Q: The target is the flagellar export chaperone FliS from Timonella senegalensis: MSYQNNRDEYLKNSVMSASPAALLIMLYDRAILDIRRAESAVETGNLHLVSGHLIHAQDIVTELTNSLDVTVWEGGAQLRALYLHLYSALLTANLTKSSEEMAECREILEELRVGWREAAAMGAGAPTHNGGGLGVG

The starting nanobody, numbered sequentially along its chain, is: QVQLQESGGGLVQAGGSLRLSCAASGYTSSIFLMGWYRQAPGKEREFVAAIFSSGRTFYADSVKGRFTISRDNAKNTVYLQMNSLKPEDTAVYYCAATVFSRGFTDYWGQGTQVTVSS

Modelled complex:
């Protein structure tokens, strides 16, 4: 966390100095944007665009799930179960073209993002990658 | 550290109802997410329902409209009201709680058996 306070390096290399939690939040932001774009495509009658957006969101959920698997530890089982549910729900939402089902998926990701942002805010001293923590290590 | 104790499981006929409880103790103010999961013999543990500290709830498609998750913050207890039970709902039901401390840290209860007879 102390990296992000280095103003000189921050101005030049902000992405390269992002904390593990910040990188995870960027994945959430991207998946949320994908789902919002799919919702908008339904609203504007552009159903042919929905699959591309939702498939990209599913790919991100797969990356999030894989991140848990490579950091294997006793925590993270509930989060993994939610990611598996989310993947299946996105698949169903794409088959049905249901904006309501898309919104439910987006809301799950938004709630999880709140949790990670709160952890990052408290973890100006918390996220240390020294014991195999979920996603942040 | 968080400890979880489930209760309310049992045997019920199809179409019946049960209410599961999960009492949390320990450092419960740090709980971000609580949920119910179930495992039938020979199957993987699967998501049933979750409630965030915000109060927002999520359900598996197989239980939507039949199950309701709720929370009593004063008692640090999460409930699963299960209506219109089917034999397919037969499983051990586990309560889980997640705390953000250095990522996700999960705590699990011992489980409570729910058996739905036809």
């Amino acid at each position: 966390m102390s990296y992000q306070n280095n103003r000189d390096e921050y101005l030049k290399n902000s992405v390269m100095s992002a904390s593990p939690a910040a990188l995870l939040i960027m994945l959430y932001d991207r998946a949320i944007l994908d789902i919002r774009r799919a919702e908008s495509a339904v609203e504007t009658g552009n159903l042919h665009l929905v699959s591309g957006h939702l498939i990209h969101a599913q790919d991100i959920v797969t990356e999030l799930t894989n991140s848990l698997d490579v950091t294997v530890w006793e925590g993270g089982a509930q989060l993994r179960a939610l990611y598996l549910h989310l993947y299946s729900a996105l698949l169903t939402a794409n088959l049905t073209k249901s904006s309501e089902e898309m919104a439910e998926c987006r809301e799950i990701l938004e709630e999880l993002r709140v949790g990670w942002r709160e952890a990052a805010a408290m973890g100006a001293g918390a996220p240390t990658h020294n014991g195999g923590g979920l996603g942040v290590g | 550290q968080v400890q979880l104790q489930e209760s309310g499981g049992g045997l019920v006929q199809a179409g019946g109802s049960l209410r599961l409880s999960c009492a949390a103790s320990g450092y419960t103010s740090s709980i971000f997410l609580m949920g119910w999961y179930r495992q039938a013999p020979g199957k993987e543990r699967e998501f049933v329902a979750a409630i965030f500290s915000s109060g927002r709830t999520f359900y598996a498609d197989s239980v939507k409209g039949r199950f309701t998750i709720s929370r009593d913050n004063a008692k640090n207890t999460v409930y699963l009201q299960m209506n219109s039970l089917k034999p397919e709902d037969t499983a051990v039901y586990y309560c889980a709680a997640t705390v953000f401390s250095r990522g996700f840290t999960d705590y699990w209860g011992q489980g409570t058996q729910v058996t739905v007879s036809s």

A: Every structure and effect on binding here is computed, not measured.

Q: Round 1 swaps M34F in the binder's CDR1 and F104L in CDR3. M34 grazes target Q78, while F104 rests on target L79 and W116. How would you tag the variant: better, worse or tie?

A: Better, as predicted, so it becomes the working design. F34 still only grazes Q78, while L104 keeps both partners and adds target W73. Flexible leucine may fit this hydrophobic patch more comfortably, though either swap could be responsible.

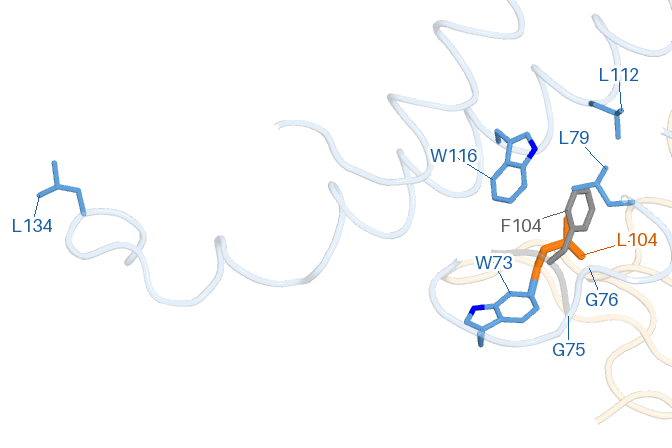
F104L near target W73, L79 and W116, with the old side chain gray, the new one orange and target residues blue. In every panel, a dashed line is a polar contact in that particular model; the text counts only contacts that most of the models share.

Q: Round 2 pairs S54K in CDR2 with A96T in CDR3. S54 hydrogen-bonds to target E111, and A96 brushes target Q78. What happens to binding?

A: Predicted binding gets much weaker. K54 hardly meets E111, and binder R56 loses its salt bridge to that glutamate. T96 presses on Q78, while binder Y37 trades its bond to that side chain for bonds to the target backbone. Both larger residues may disturb existing polar contacts.

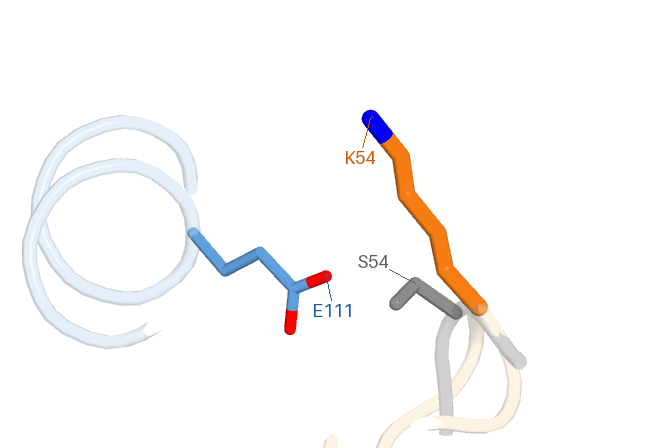
S54K beside target E111.

Q: Round 3 tries F58L in CDR2 and R102Y in CDR3. F58 lies against target H85 and I108, and R102 skims target W73. True or false: this variant and the working design bind about equally?

A: True in the prediction, and neither swap is kept. L58 holds the same partners and adds target L82, Y102 skims target G123 and A124, and binder K64 loses its salt bridge to target E104. Position 58 seems able to manage without an aromatic ring.

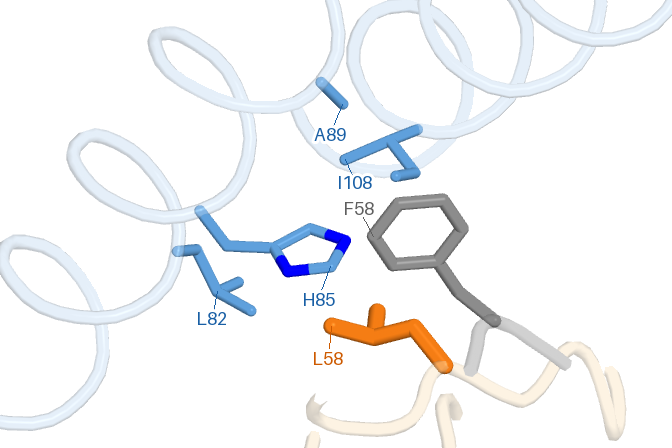
F58L among target L82, H85 and I108.

Q: Round 4 combines F32Y, R56D and T105P, one in each CDR. F32 contacts target E111, L112 and G115, R56 forms salt bridges with target E107 and E111, and T105 grazes target G75. Does this give better affinity?

A: No, far poorer predicted affinity, with no reliable placement of the binder. Aspartate facing two glutamates would plausibly be repelled, though the other swaps may contribute.

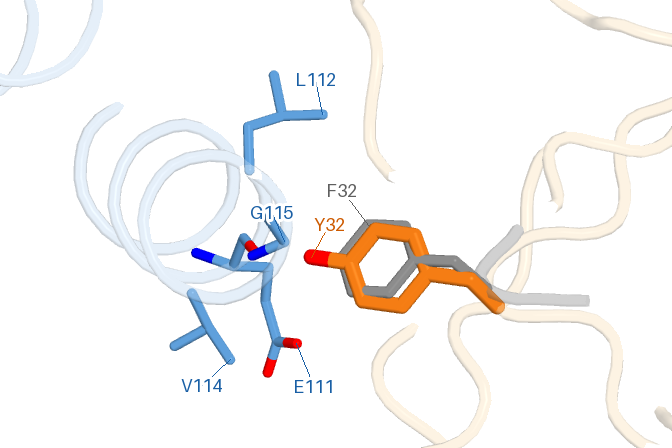
F32Y laid onto the working design's pose, near target E111, L112 and G115.

Q: Round 5 makes L104I and D106S in CDR3. L104 sits on target W73, L79 and W116, and D106 hydrogen-bonds to the backbone of target A77 and Q78. Could this weaken the interaction?

A: Yes, it is expected to weaken greatly. I104 keeps those partners and adds a backbone bond to W73, but S106 bonds to target G75 instead of A77 and Q78. A carboxylate suits the exposed backbone amides near a helix's start, so losing it may be the larger cost.

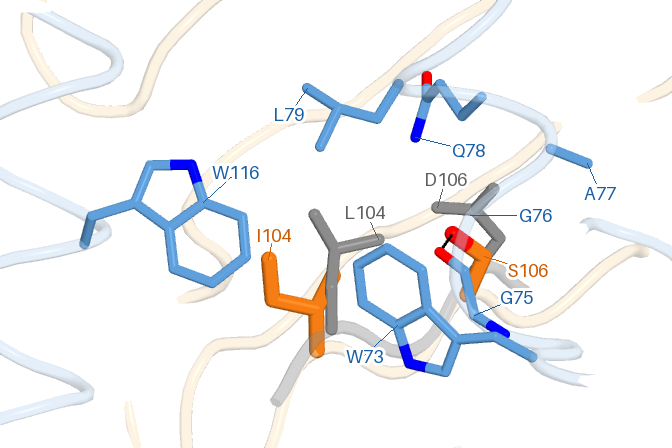
L104I and D106S with target W73, G75, A77, Q78 and W116.

Q: Round 6 brings A96R and L104T. A96 lightly touches target Q78, and L104 covers the patch around target W116. Better, worse or tie?

A: Far worse by prediction, and no dependable pose emerges. Arginine may be too bulky beside Q78, and threonine too small and polar for the patch.

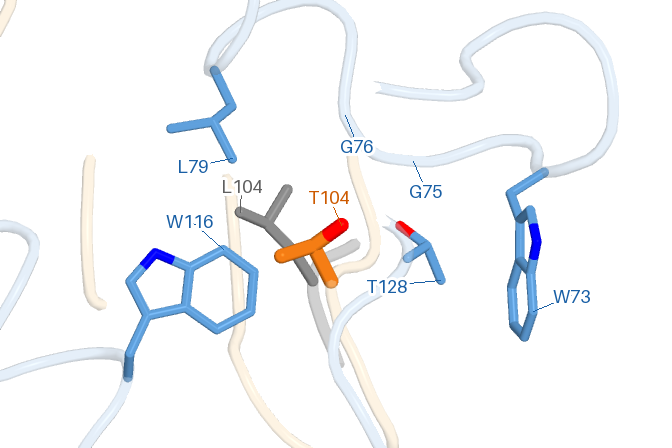
L104T near target W73, L79 and W116.

Q: Round 7 spans the three CDRs with F34L, Y59W and G103W. The old residues just brush target Q78, H85 and W73, respectively. What happens if we go with these?

A: Modelled binding gets weaker. L34 and W59 keep their faint contacts, W103 brushes target G125, and binder F32 comes off target E111. These small changes don't clearly explain the loss.

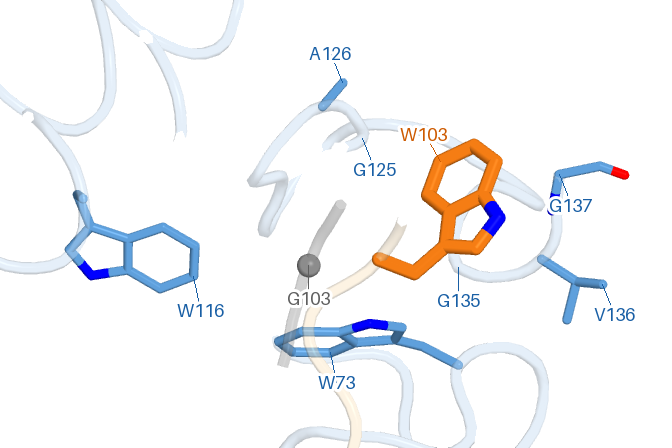
G103W with target W73, W116 and G125.

Q: Round 8 has A97L and S101K in CDR3, where A97 skims target Q78 and S101 skims target A119. The claim is that binding stays about equal. True or false?

A: False; predicted binding is far worse. L97 still skims Q78, K101 finds no steady partner, and the binder shifts. Its F32, F47 and F52 lose target G115, H85 and L112, respectively, although other contacts form. Extra bulk at the base of CDR3 might reshape the loop.

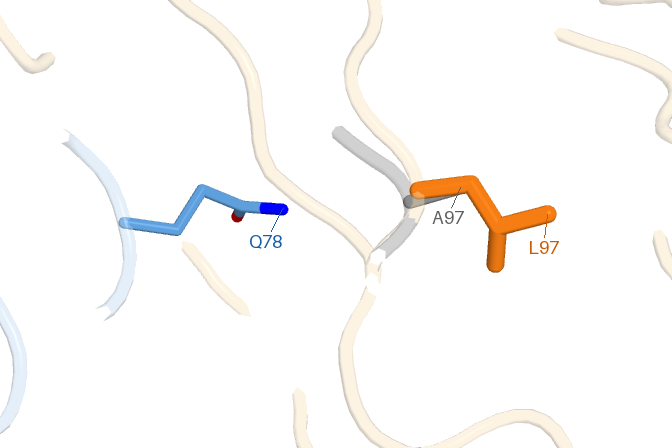
A97L beside target Q78.

Q: Round 9 joins S53N in CDR2 with V99T and F100S in CDR3. S53 and V99 have no steady target contact, while F100 rests on target G115 and W116. Does affinity improve on the working design's?

A: Yes, predicted affinity is better, and all three swaps carry forward. S100 lies against target E118 and A119. Binder L104 gains target G115 and binder F58 gains target E107, though binder F32 loses some packing and R56 loses its bridge to E107. A smaller residue at 100 may let CDR3 settle differently, but no single swap can take the credit.

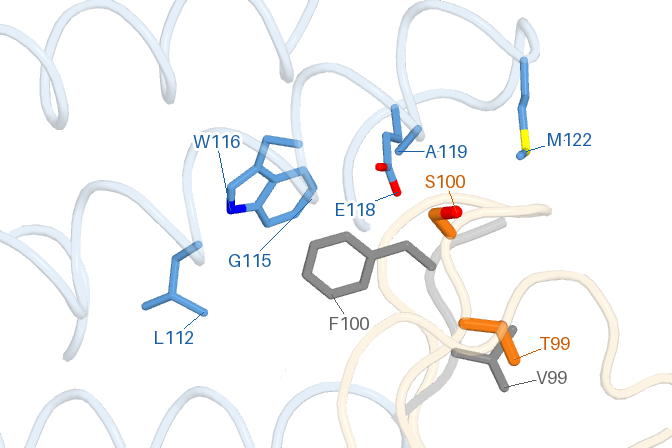
F100S and V99T near target G115, W116, E118 and A119.

Q: Round 10 tries F32H in CDR1 and T98S in CDR3. F32 now rests on target G115, and T98 hydrogen-bonds to target Q78. Could these weaken the interaction?

A: Unlikely; they are predicted to strengthen it, and both join the working design. H32 bonds to the backbone of target E111 and G115 and lies against V114 and G115. S98 keeps its bond, binder D106 adds one to Q78, and framework E44 forms a salt bridge with target R80. Histidine may help by combining a flat ring with polar nitrogens, though its effect isn't isolated.

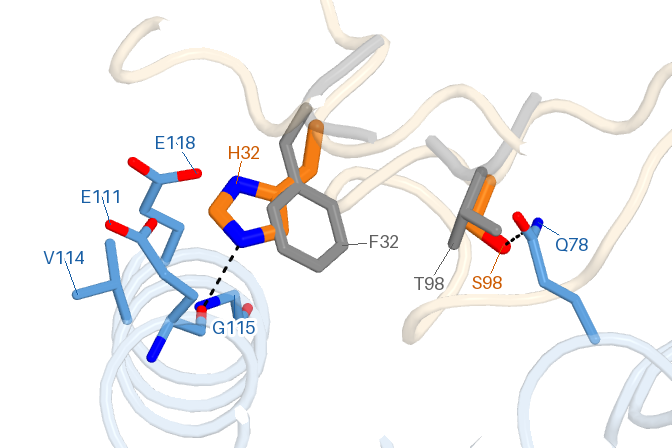
F32H and T98S with target Q78, E111, V114 and G115.

Q: Round 11 makes S98N and S100M. These serines currently hydrogen-bond to target Q78 and E118, respectively. Which tag fits: better, worse or tie?

A: Worse, by a large predicted margin. N98 merely grazes target G75 and Q78, and M100 leans on target L112, G115 and W116. Both serine bonds vanish, as does binder H32's bond to G115. The added hydrophobic contact apparently can't replace them.

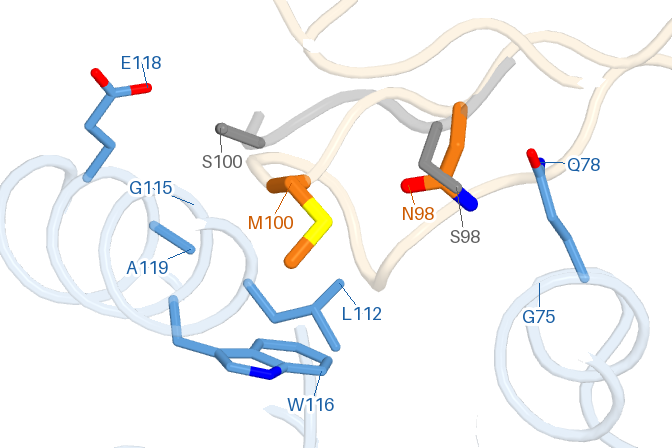
S100M and S98N near target Q78, G115, W116 and E118.

Q: Round 12 puts A96Y and A97H at the base of CDR3, where both alanines just reach target Q78. What happens to binding?

A: It is predicted to get much weaker, and the binder has no trustworthy pose. There is probably too little room for two rings here.

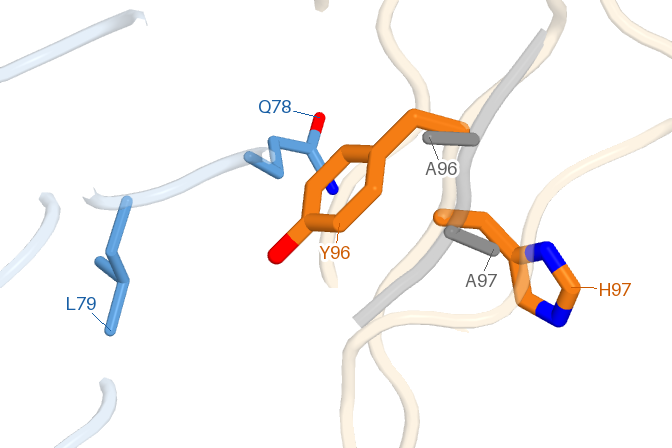
A96Y and A97H laid onto the working design's pose, beside target Q78 and L79.

Q: Round 13 pairs H32Y with R56Y. H32 bonds to the backbone of target E111 and G115, while R56 lies along target E107 and forms a salt bridge with E111. True or false: the two designs bind about equally?

A: False; the variant is modelled as far worse, with its placement uncertain. Tyrosine lacks arginine's charge and probably can't reproduce histidine's bonding geometry.

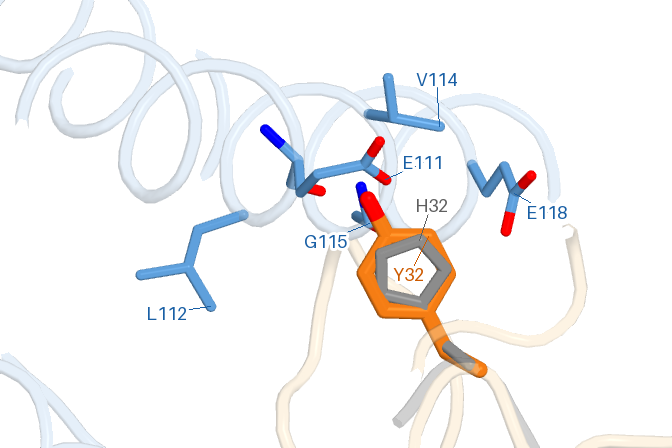
H32Y overlaid on the working design's pose, near target E111, V114 and G115.

Q: Round 14 tries G103A and L104I. G103 lightly touches target W116, A119 and the loop beyond them, and L104 sits on target G115 and W116. Does this give better affinity?

A: No, computed affinity is much poorer. A103 grazes only A119, and I104 keeps W116 but loses G115. A backbone bond to target G75 passes from binder D106 to I104, and binder H32 and E44 lose their links to target G115 and R80. An added methyl at 103 or branching near the backbone at 104 may distort the loop.

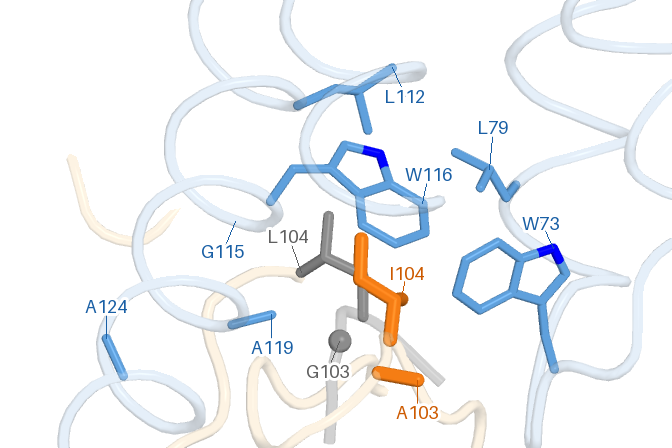
L104I and G103A with target G115, W116 and A119.

Q: Round 15 combines L33V in CDR1 with G103D and D106G. L33 contacts target Q78, G103 skims the region around target A119, and D106 hydrogen-bonds to target G75, A77 and Q78. Could this weaken the interaction?

A: Yes, severely in the prediction, which yields no credible pose. Removing the carboxylate at 106 is a plausible cause, echoing round 5, but the other swaps could matter too.

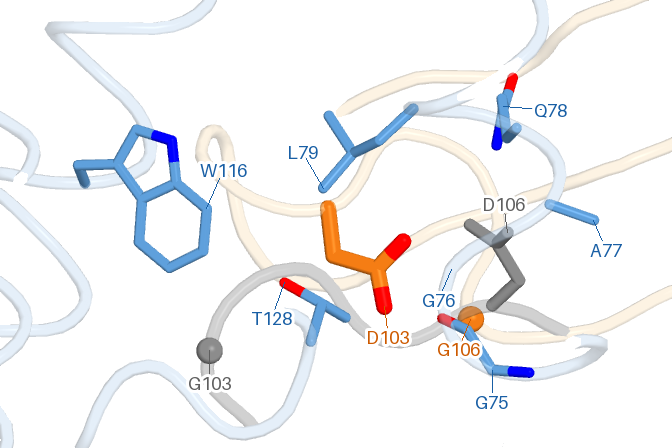
D106G and G103D laid onto the working design's pose, near target G75, A77, Q78 and W116.

Q: Round 16 takes H32Y with T105Q. H32 bonds to the target backbone at E111 and G115, and T105 rests on target P127 and T128. Better, worse or tie?

A: Worse, as modelled. Y32 touches G115 without either hydrogen bond, Q105 moves to target W73, and binder D106 loses its bonds to target G75 and A77. Those missing bonds likely account for the drop.

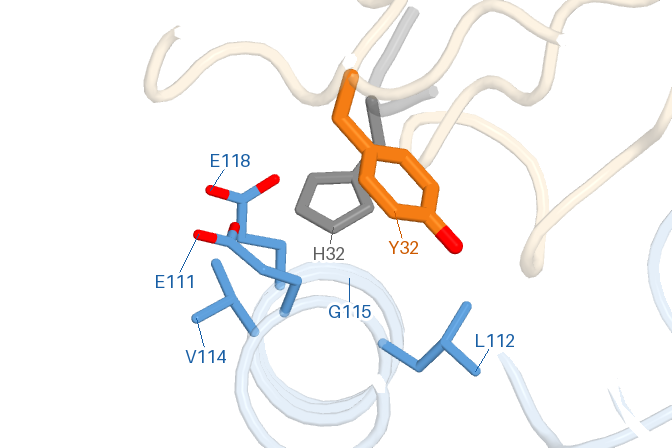
H32Y beside target E111, V114 and G115.

Q: Round 17 makes R56I and L104N. R56 meets target E107 and E111, and L104 covers target G115 and W116. What happens to binding?

A: Predicted binding gets far weaker, with no reliable pose to inspect. Both swaps look mismatched, putting a hydrocarbon against acids and an amide against a hydrophobic surface.

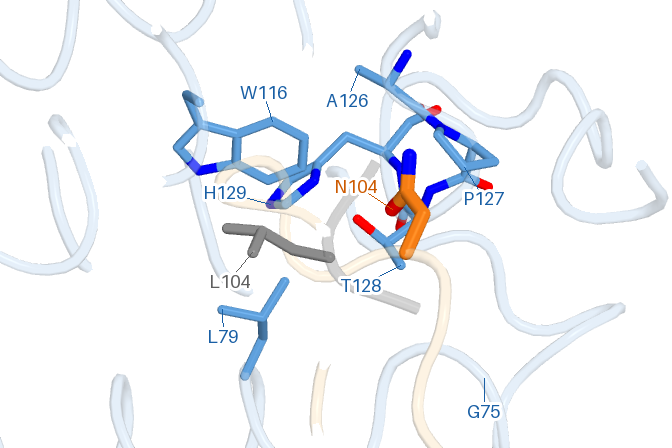
L104N overlaid on the working design's pose, near target L79 and W116.

Q: Which design comes out best overall?

A: The working design from round 10, predicted to bind far better than the start. It carries F32H, M34F, S53N, T98S, V99T, F100S and F104L: QVQLQESGGGLVQAGGSLRLSCAASGYTSSIHLFGWYRQAPGKEREFVAAIFNSGRTFYADSVKGRFTISRDNAKNTVYLQMNSLKPEDTAVYYCAASTSSRGLTDYWGQGTQVTVSS

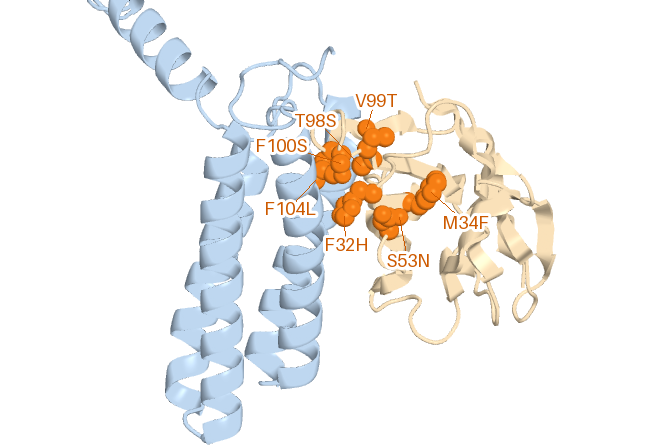
The whole final complex, with the target pale blue, the binder pale orange and side chains that differ from the start as orange spheres.

Q: What does this target want from a binder?

A: The predictions favor a polar network around target Q78. Binder D106 grips that side chain and the nearby backbone, while Y37, S98 and the backbone of G35 add hydrogen bonds, and L33 and W108 pack alongside. On the target helix carrying E111, they favor binder histidine at 32 for backbone bonds, serines at 54 and 100 for target E111 and E118, and arginine at 56 for charge.

Hydrophobic contact comes from binder L104 on target G115 and W116, with binder F47, F52 and F58 covering target L82, H85, I108 and L112. Leucine appears tolerable at 58.

The predictions disfavor variants that enlarge binder positions 96, 97 or 103, put tyrosine at 32, use isoleucine or a polar residue at 104, or give up R56 or D106. Since the swaps always come in groups, each single-position preference remains an inference.